The target is an NleG family type III secretion effector from Escherichia: PLNSGYLTPPRPSVMQTELVLEQIEKCSFNVNSSSLRATEEALTCPITLCIPEHGVIMRNAGDSDVCTLYDKESLKHLVNTSSPHPLSREKITESMIVKENSCYFDFTSGSIKNVRGEITRL

The starting binder is an antibody Fv: VH: QITLKESGPTLVKPTQTLTLTCTFSGFGPLSDYIDASWIRQPPGKALEWLASIFYDDKKYNNPSLKSRLTVTKDTSKNQVVLTMTNMDPVDTATYYCARPMLAFEPSGWYPVWGQGTLVTVSS VL: DIQMTQSPSSLSTSVGDRVTITCRASQGISDNLAWYQQKPGKAPKLLIYAASILMSGVASRFSGSGSGTDFTFTISSLQPEDVATYFCQQAYDYPLTFGQGTKLEIK

Predicted structure:
Amino acid sequence: PLNSGYLTPPRPSVMQTELVLEQIEKCSFNVNSSSLRATEEALTCPITLCIPEHGVIMRNAGDSDVCTLYDKESLKHLVNTSSPHPLSREKITESMIVKENSCYFDFTSGSIKNVRGEITRL
Amino acid sequence: QITLKESGPTLVKPTQTLTLTCTFSGFGPLSDYIDASWIRQPPGKALEWLASIFYDDKKYNNPSLKSRLTVTKDTSKNQVVLTMTNMDPVDTATYYCARPMLAFEPSGWYPVWGQGTLVTVSS
Amino acid sequence: DIQMTQSPSSLSTSVGDRVTITCRASQGISDNLAWYQQKPGKAPKLLIYAASILMSGVASRFSGSGSGTDFTFTISSLQPEDVATYFCQQAYDYPLTFGQGTKLEIK
């Protein structure tokens, strides 16, 4: 066929959901054993209002380096129901889900932040 | 941790208007996202949802009480206010405010509750 | 309005026993169901939401299942601190409605 990549792809919304769910699984971590040091308030999931046992860090918006910690199962449920981002109200995307080892807690702002680019904080 | 506390009169007379205030505390940078519901429980009976108000000012009232209920909020004070008109002895109950989970619609799962306040309606 | 009917209304059983409480909705609600525990003089405590998802910090002996109209709440091995009244609640449509509760006691 003339169209490379066009053989009847899955619906975009279903494919995006699966990619986000895979990223959630890949980026989830055990909060209690993590080296991420933060206040109890910053470790509280805004969905469940609890500190999660298994957490996932998500950007507050697609263009934001400021992040929030979420309960893994609650976030998966939001994604499975196609619910909007809890804070920004935009569509939840794969790029919003980040690994905890690329994040740090900024005590000055009281926020979790994601480091983009090649320069690390060490 | 987020906490909620109900305040207002504990005794009202029939026909009077009840005003209850729910005050949120322990809120972080998300304090502008005040979502709350009012739920009551008559002694020994099931919980009854009364009303919800959300950060975007969407409001929902229980249809069985619709004309009697007004819910408002003041985000600068971290408060949500319930007004219930024409009180009757059958309205005697413990009144709770509760915070629903963020981002669901209907948002009606309640991880955080106030301690409740008993309101007695009696002559 | 969606009516929620719980069964049984009360239950007395022994420490270590398996406890099962059921909840039936008057119409399909998918998985839009929560379970609460309430002790005397206290506000309800959310244990389970979306039919089966445990709140963080809730003991793993608690579980929920079901979809549509029929839902089950289970305590796999009853503990003394589990003495309470348990309520289901639907969050599918307004008005939000609760079951009448199941009073759980240890004999």

The site combines a loop from Thr44 to Glu53, a helix bearing Glu73, Ser74, His77 and Leu78, and another loop around Pro86 and Leu87. CDR-H3 lies across its largely nonpolar middle, while CDR-L2 meets the helix and the Thr48 to Ile51 stretch. Antibody residues carry H: or L: for the heavy or light chain and are numbered sequentially along each; target residues have no prefix. All structures and binding effects here are computed, and only experiments could confirm them.

The first candidate is L:Y49Q, at a framework tyrosine that hydrogen-bonds to Ser74. Predicted binding is sharply reduced, and the antibody can no longer be placed on the target with confidence. Glutamine can also form hydrogen bonds, so the ring's reach and rigidity are probably what it fails to replace.

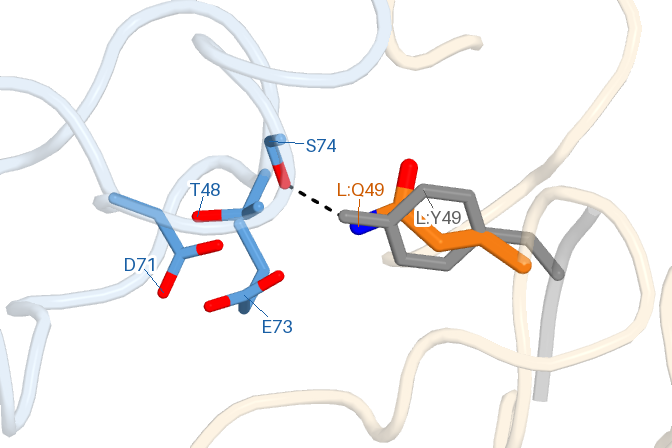
L:Y49Q beside Thr48, Asp71, Glu73 and Ser74, with the old side chain in gray, the new one in orange and target residues in blue. Only one of the repeated predictions is pictured each time, with dashes for its possible hydrogen bonds; the description keeps to bonds found in a majority of the models.

L:D31R reverses the charge of a CDR-L1 aspartate that only grazes His77. The mutation is predicted to be harmless, but brings no advantage and is not kept. The arginine finds no lasting partner, although H:Trp109 gains contact with His77. This position seems too peripheral for its charge to matter.

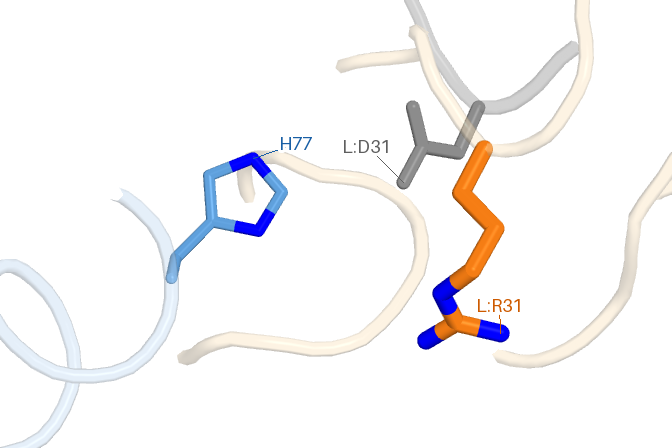
L:D31R shown with the target's His77.

In CDR-L2, L:S56Y replaces a serine that rests against Cys50 and hydrogen-bonds to the Ile51 backbone. The result is a large predicted loss, with no reliable binding geometry. A short side chain can bring its hydroxyl to a nearby backbone; tyrosine likely overshoots and crowds the loop.

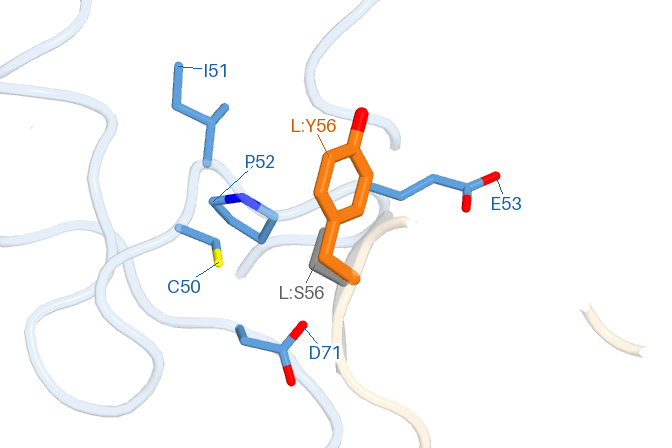
L:S56Y alongside the target's Cys50 to Glu53 segment and Asp71.

H:M101V changes a CDR-H3 methionine lying against Ile47 and Thr48. Predicted affinity is much lower, and the arrangement of the complex becomes uncertain. Valine is hydrophobic too, but being shorter and branched near the backbone, it probably cannot follow this surface as flexible methionine does.

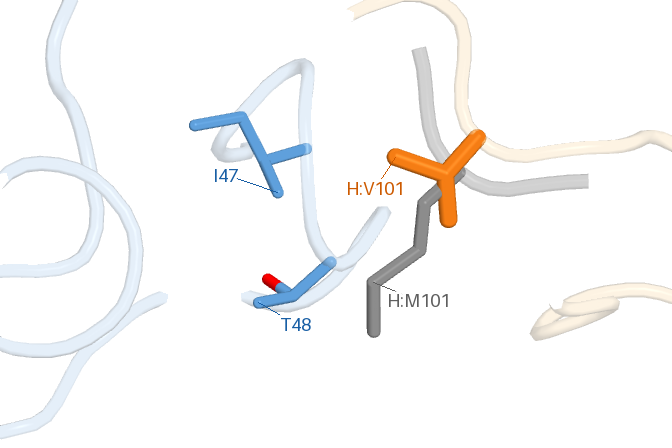
H:M101V next to the target's Ile47 and Thr48.

At the base of CDR-H3, H:V112Y puts tyrosine in place of a valine touching Leu49. This is predicted to be very harmful, leaving no trustworthy placement on the target. The space beside Leu49 may be too tight for an aromatic ring.

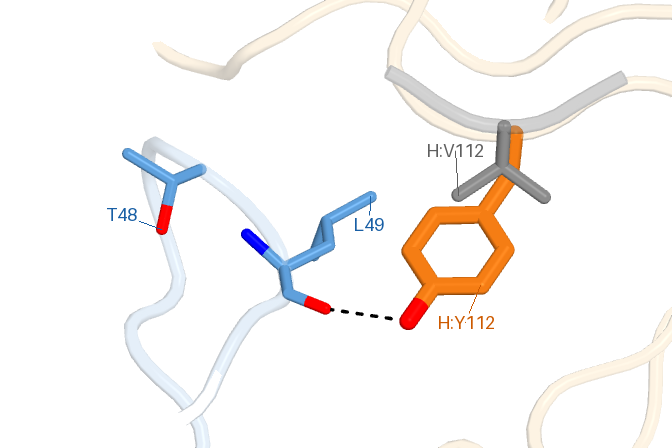
H:V112Y with the target's Thr48 and Leu49.

H:Y55L alters a CDR-H2 tyrosine that brushes Arg89. Predicted binding is essentially unchanged, so the starting sequence remains the best design so far. Leucine makes no consistent contact, which suggests that the ring's glancing encounter with Arg89 contributes little.

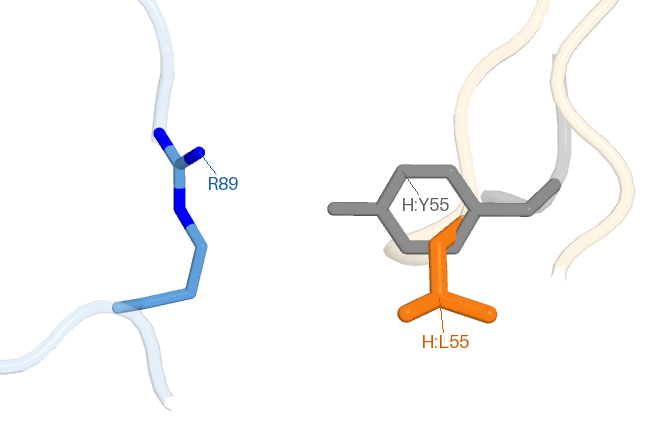
H:Y55L shown with the target's Arg89.

H:I34L exchanges a CDR-H1 isoleucine, which has no stable contact with the target, for its isomer. It gives a predicted gain and is carried forward. Leucine does not engage the target either, so direct contacts do not explain the result. Moving the branch point might change how the heavy-chain loops settle.

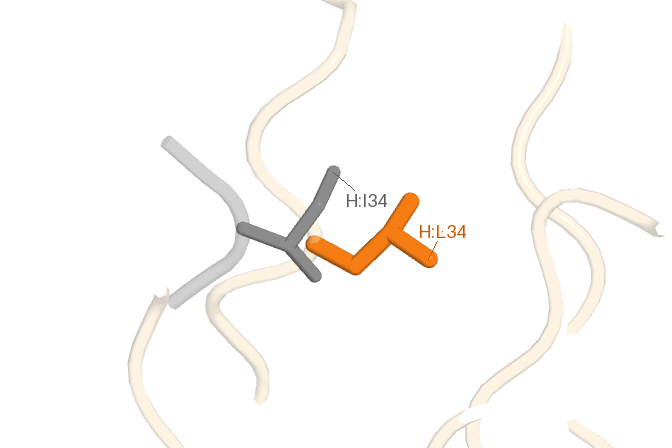
H:I34L, with no target residue near enough to draw.

On that background, H:G28S adds a side chain to a CDR-H1 glycine that just reaches Glu41. Predicted affinity stays about the same, and glycine is retained. Serine has no regular partner, while H:Leu30 recovers a contact with Pro46 seen in the starting design. A small polar group apparently matters little at this edge.

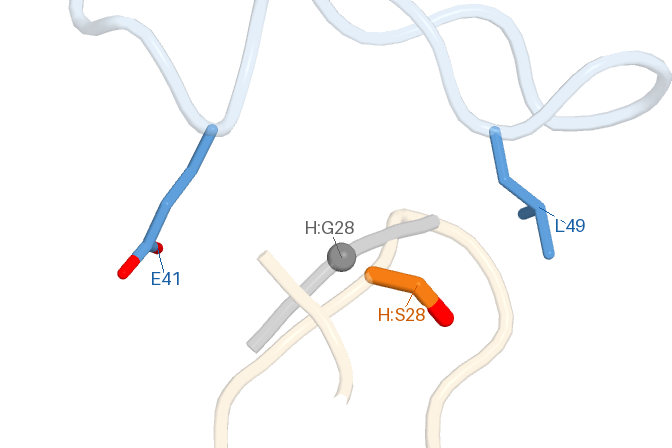
H:G28S with the target's Glu41 and Leu49.

H:P111H replaces the CDR-H3 proline seated on Thr48 and Leu49. A large predicted loss follows, and the model cannot settle on a bound arrangement. Histidine is bigger and more polar, so it probably fits this patch poorly, and it also removes proline's restraint on the backbone.

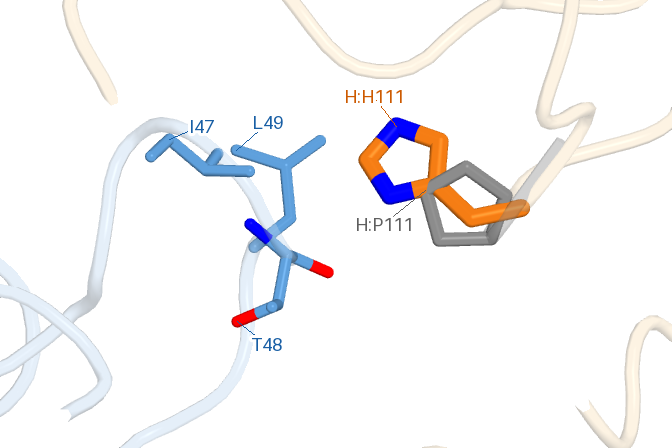
H:P111H beside the target's Ile47, Thr48 and Leu49.

H:P111A substitutes alanine for the same proline over Thr48 and Leu49. Predicted binding is reduced, though less severely than with histidine. Alanine keeps Leu49 but loses Thr48, and renewed contact between H:Leu30 and Pro46 does not compensate. Together, these mutations suggest that proline's compact ring fills the space without overfilling it.

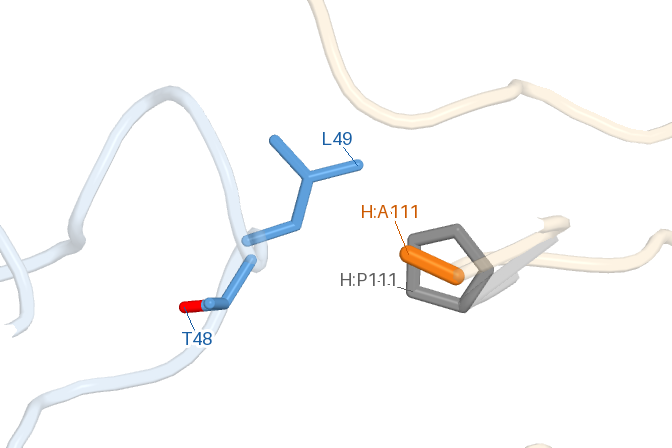
H:P111A beside the target's Thr48 and Leu49.

H:A103G removes a CDR-H3 methyl group at a position contacting Leu78 and Pro86. Predicted binding is improved, and the mutation joins H:I34L in the best design so far. Glycine only skims Leu78, Ser83, Pro84 and Pro86, but the surrounding interface shifts. H:Tyr33 now meets Leu87, H:Leu102 meets Pro46 and H:Trp109 meets His77, while H:Pro29 leaves Thr44 and Pro46, and H:Leu30 leaves Leu87. Glycine's small size and backbone freedom may let the loop seat its larger side chains better.

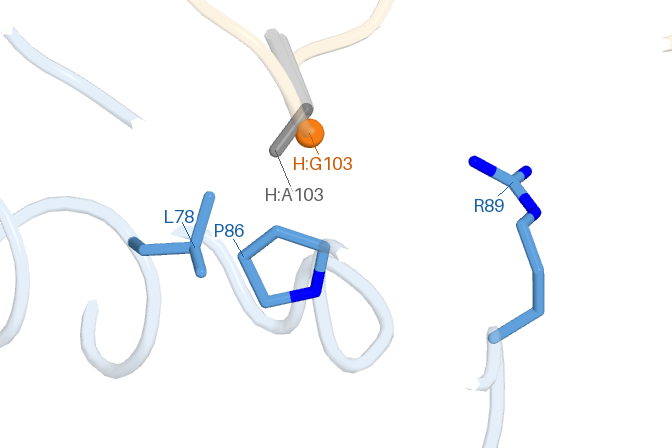
H:A103G among the target's Leu78, Pro86 and Arg89.

Next door, H:F104L changes a phenylalanine that now spans Ile47, His77 and Leu78. Predicted affinity is far lower. Leucine holds only Leu78, and it is not enough that L:Tyr49 regains its hydrogen bond to Ser74 and L:Met55 its contact with Thr48. The broad ring seems necessary to bridge the target's loop and helix.

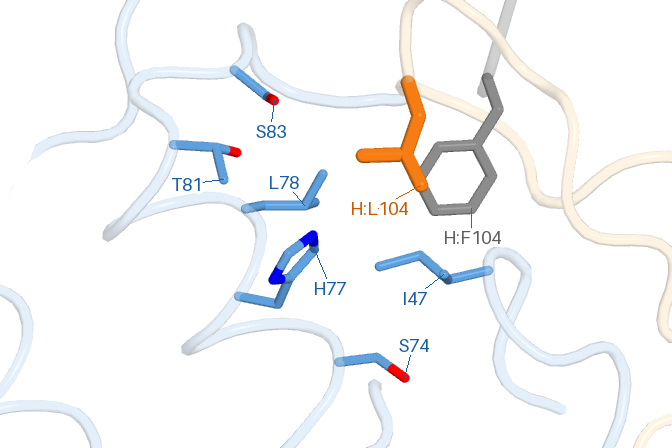
H:F104L with target residues including Ile47, His77 and Leu78.

H:V112F returns to the valine against Leu49. Here the predicted loss is large, and no dependable complex emerges. Since phenylalanine fares like tyrosine, ring bulk is a likelier cause than tyrosine's hydroxyl.

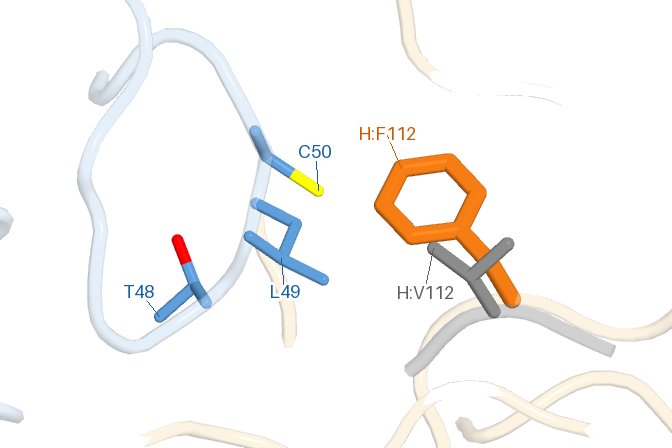
H:V112F near the target's Thr48, Leu49 and Cys50.

H:F104T puts a small polar residue in place of the ring contacting Ile47, His77 and Leu78. The mutation is predicted to be strongly harmful. Threonine scarcely reaches His77 and Ser83, while H:Tyr33 loses Leu87 and H:Leu102 loses Pro46. In exchange, H:Leu30 returns to Leu87, the H:Gly103 backbone hydrogen-bonds to Ser83, and L:Tyr49 bonds to Ser74. These scattered additions apparently cannot replace the aromatic packing.

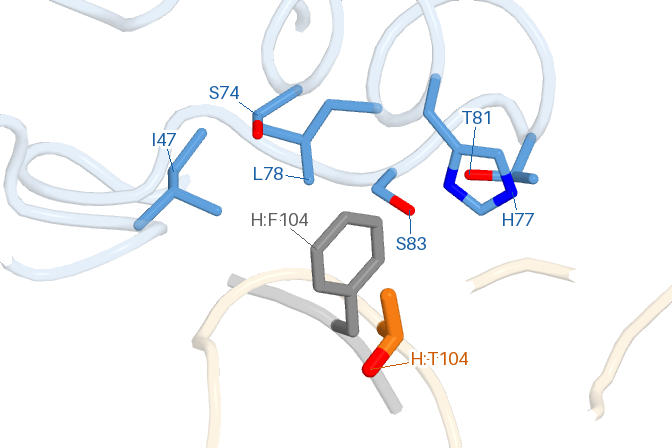
H:F104T with target residues including Ile47, His77, Leu78 and Ser83.

In CDR-L2, L:I53T replaces an isoleucine leaning on His77. Predicted binding is reduced, so isoleucine stays. Threonine hydrogen-bonds to His77 and touches Glu73, and L:Tyr49 also meets His77, but H:Phe104 loses Ile47 and H:Trp109 loses His77. The new hydrogen bond, which must compete with water, is probably worth less than the packing given up.

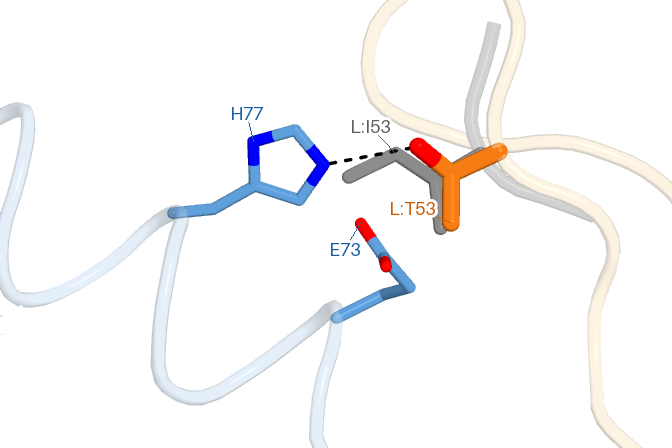
L:I53T beside the target's Glu73 and His77.

H:L102F enlarges a CDR-H3 leucine that sits against Pro46 and Pro86. It is predicted to be helpful and is kept. Phenylalanine retains Pro86 but not Pro46, and its backbone hydrogen-bonds to that of Ile47. H:Pro29 returns to Thr44 and Pro46, L:Tyr49 bonds to Asp71, and H:Tyr33 releases Leu87. Aromatic rings stack well against proline, and this one may position the main chain to pair with the target's loop.

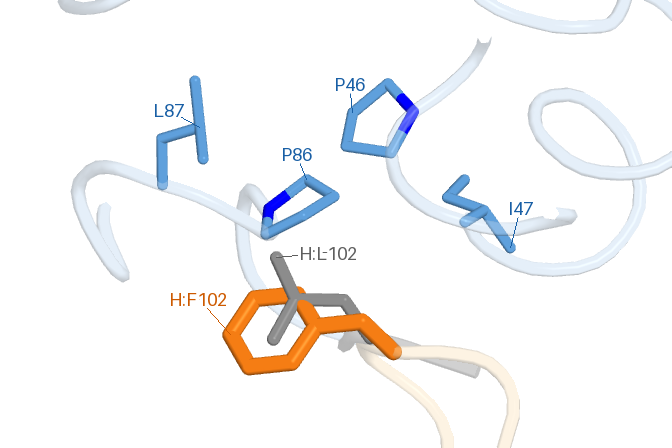
H:L102F among the target's Pro46, Ile47, Pro86 and Leu87.

The best design overall is H:I34L + H:A103G + H:L102F, with predicted binding much improved over the start: VH: QITLKESGPTLVKPTQTLTLTCTFSGFGPLSDYLDASWIRQPPGKALEWLASIFYDDKKYNNPSLKSRLTVTKDTSKNQVVLTMTNMDPVDTATYYCARPMFGFEPSGWYPVWGQGTLVTVSS VL: DIQMTQSPSSLSTSVGDRVTITCRASQGISDNLAWYQQKPGKAPKLLIYAASILMSGVASRFSGSGSGTDFTFTISSLQPEDVATYFCQQAYDYPLTFGQGTKLEIK

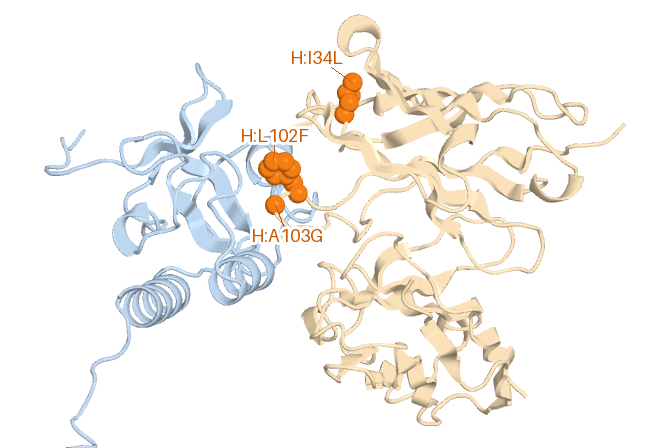
The final complex, with the target in pale blue, the binder in pale orange and side chains that differ from the start as orange spheres.

For this target, the predictions favor a closely fitted, mostly hydrophobic CDR-H3. That means aromatic rings at H:Phe102 against Pro86 and at H:Phe104 across Ile47, His77 and Leu78, with a flexible glycine between them. They also favor the long H:Met101 over Ile47 and Thr48, and the compact H:Pro111 and H:Val112 at Leu49. H:Arg99, H:Trp109, H:Pro29 and H:Leu30 add modelled contacts but are untested by mutation, while H:Leu34 appears to help indirectly.

On the light chain, the predictions favor the reach of L:Tyr49 toward Asp71 and Ser74, nonpolar L:Ile53 on His77, and small L:Ser56 bonding to the Ile51 backbone. They argue against adding bulk at H:Pro111, H:Val112 or L:Ser56, shrinking H:Met101, H:Phe104 or H:Pro111, and trading nonpolar packing around His77 for a hydrogen bond.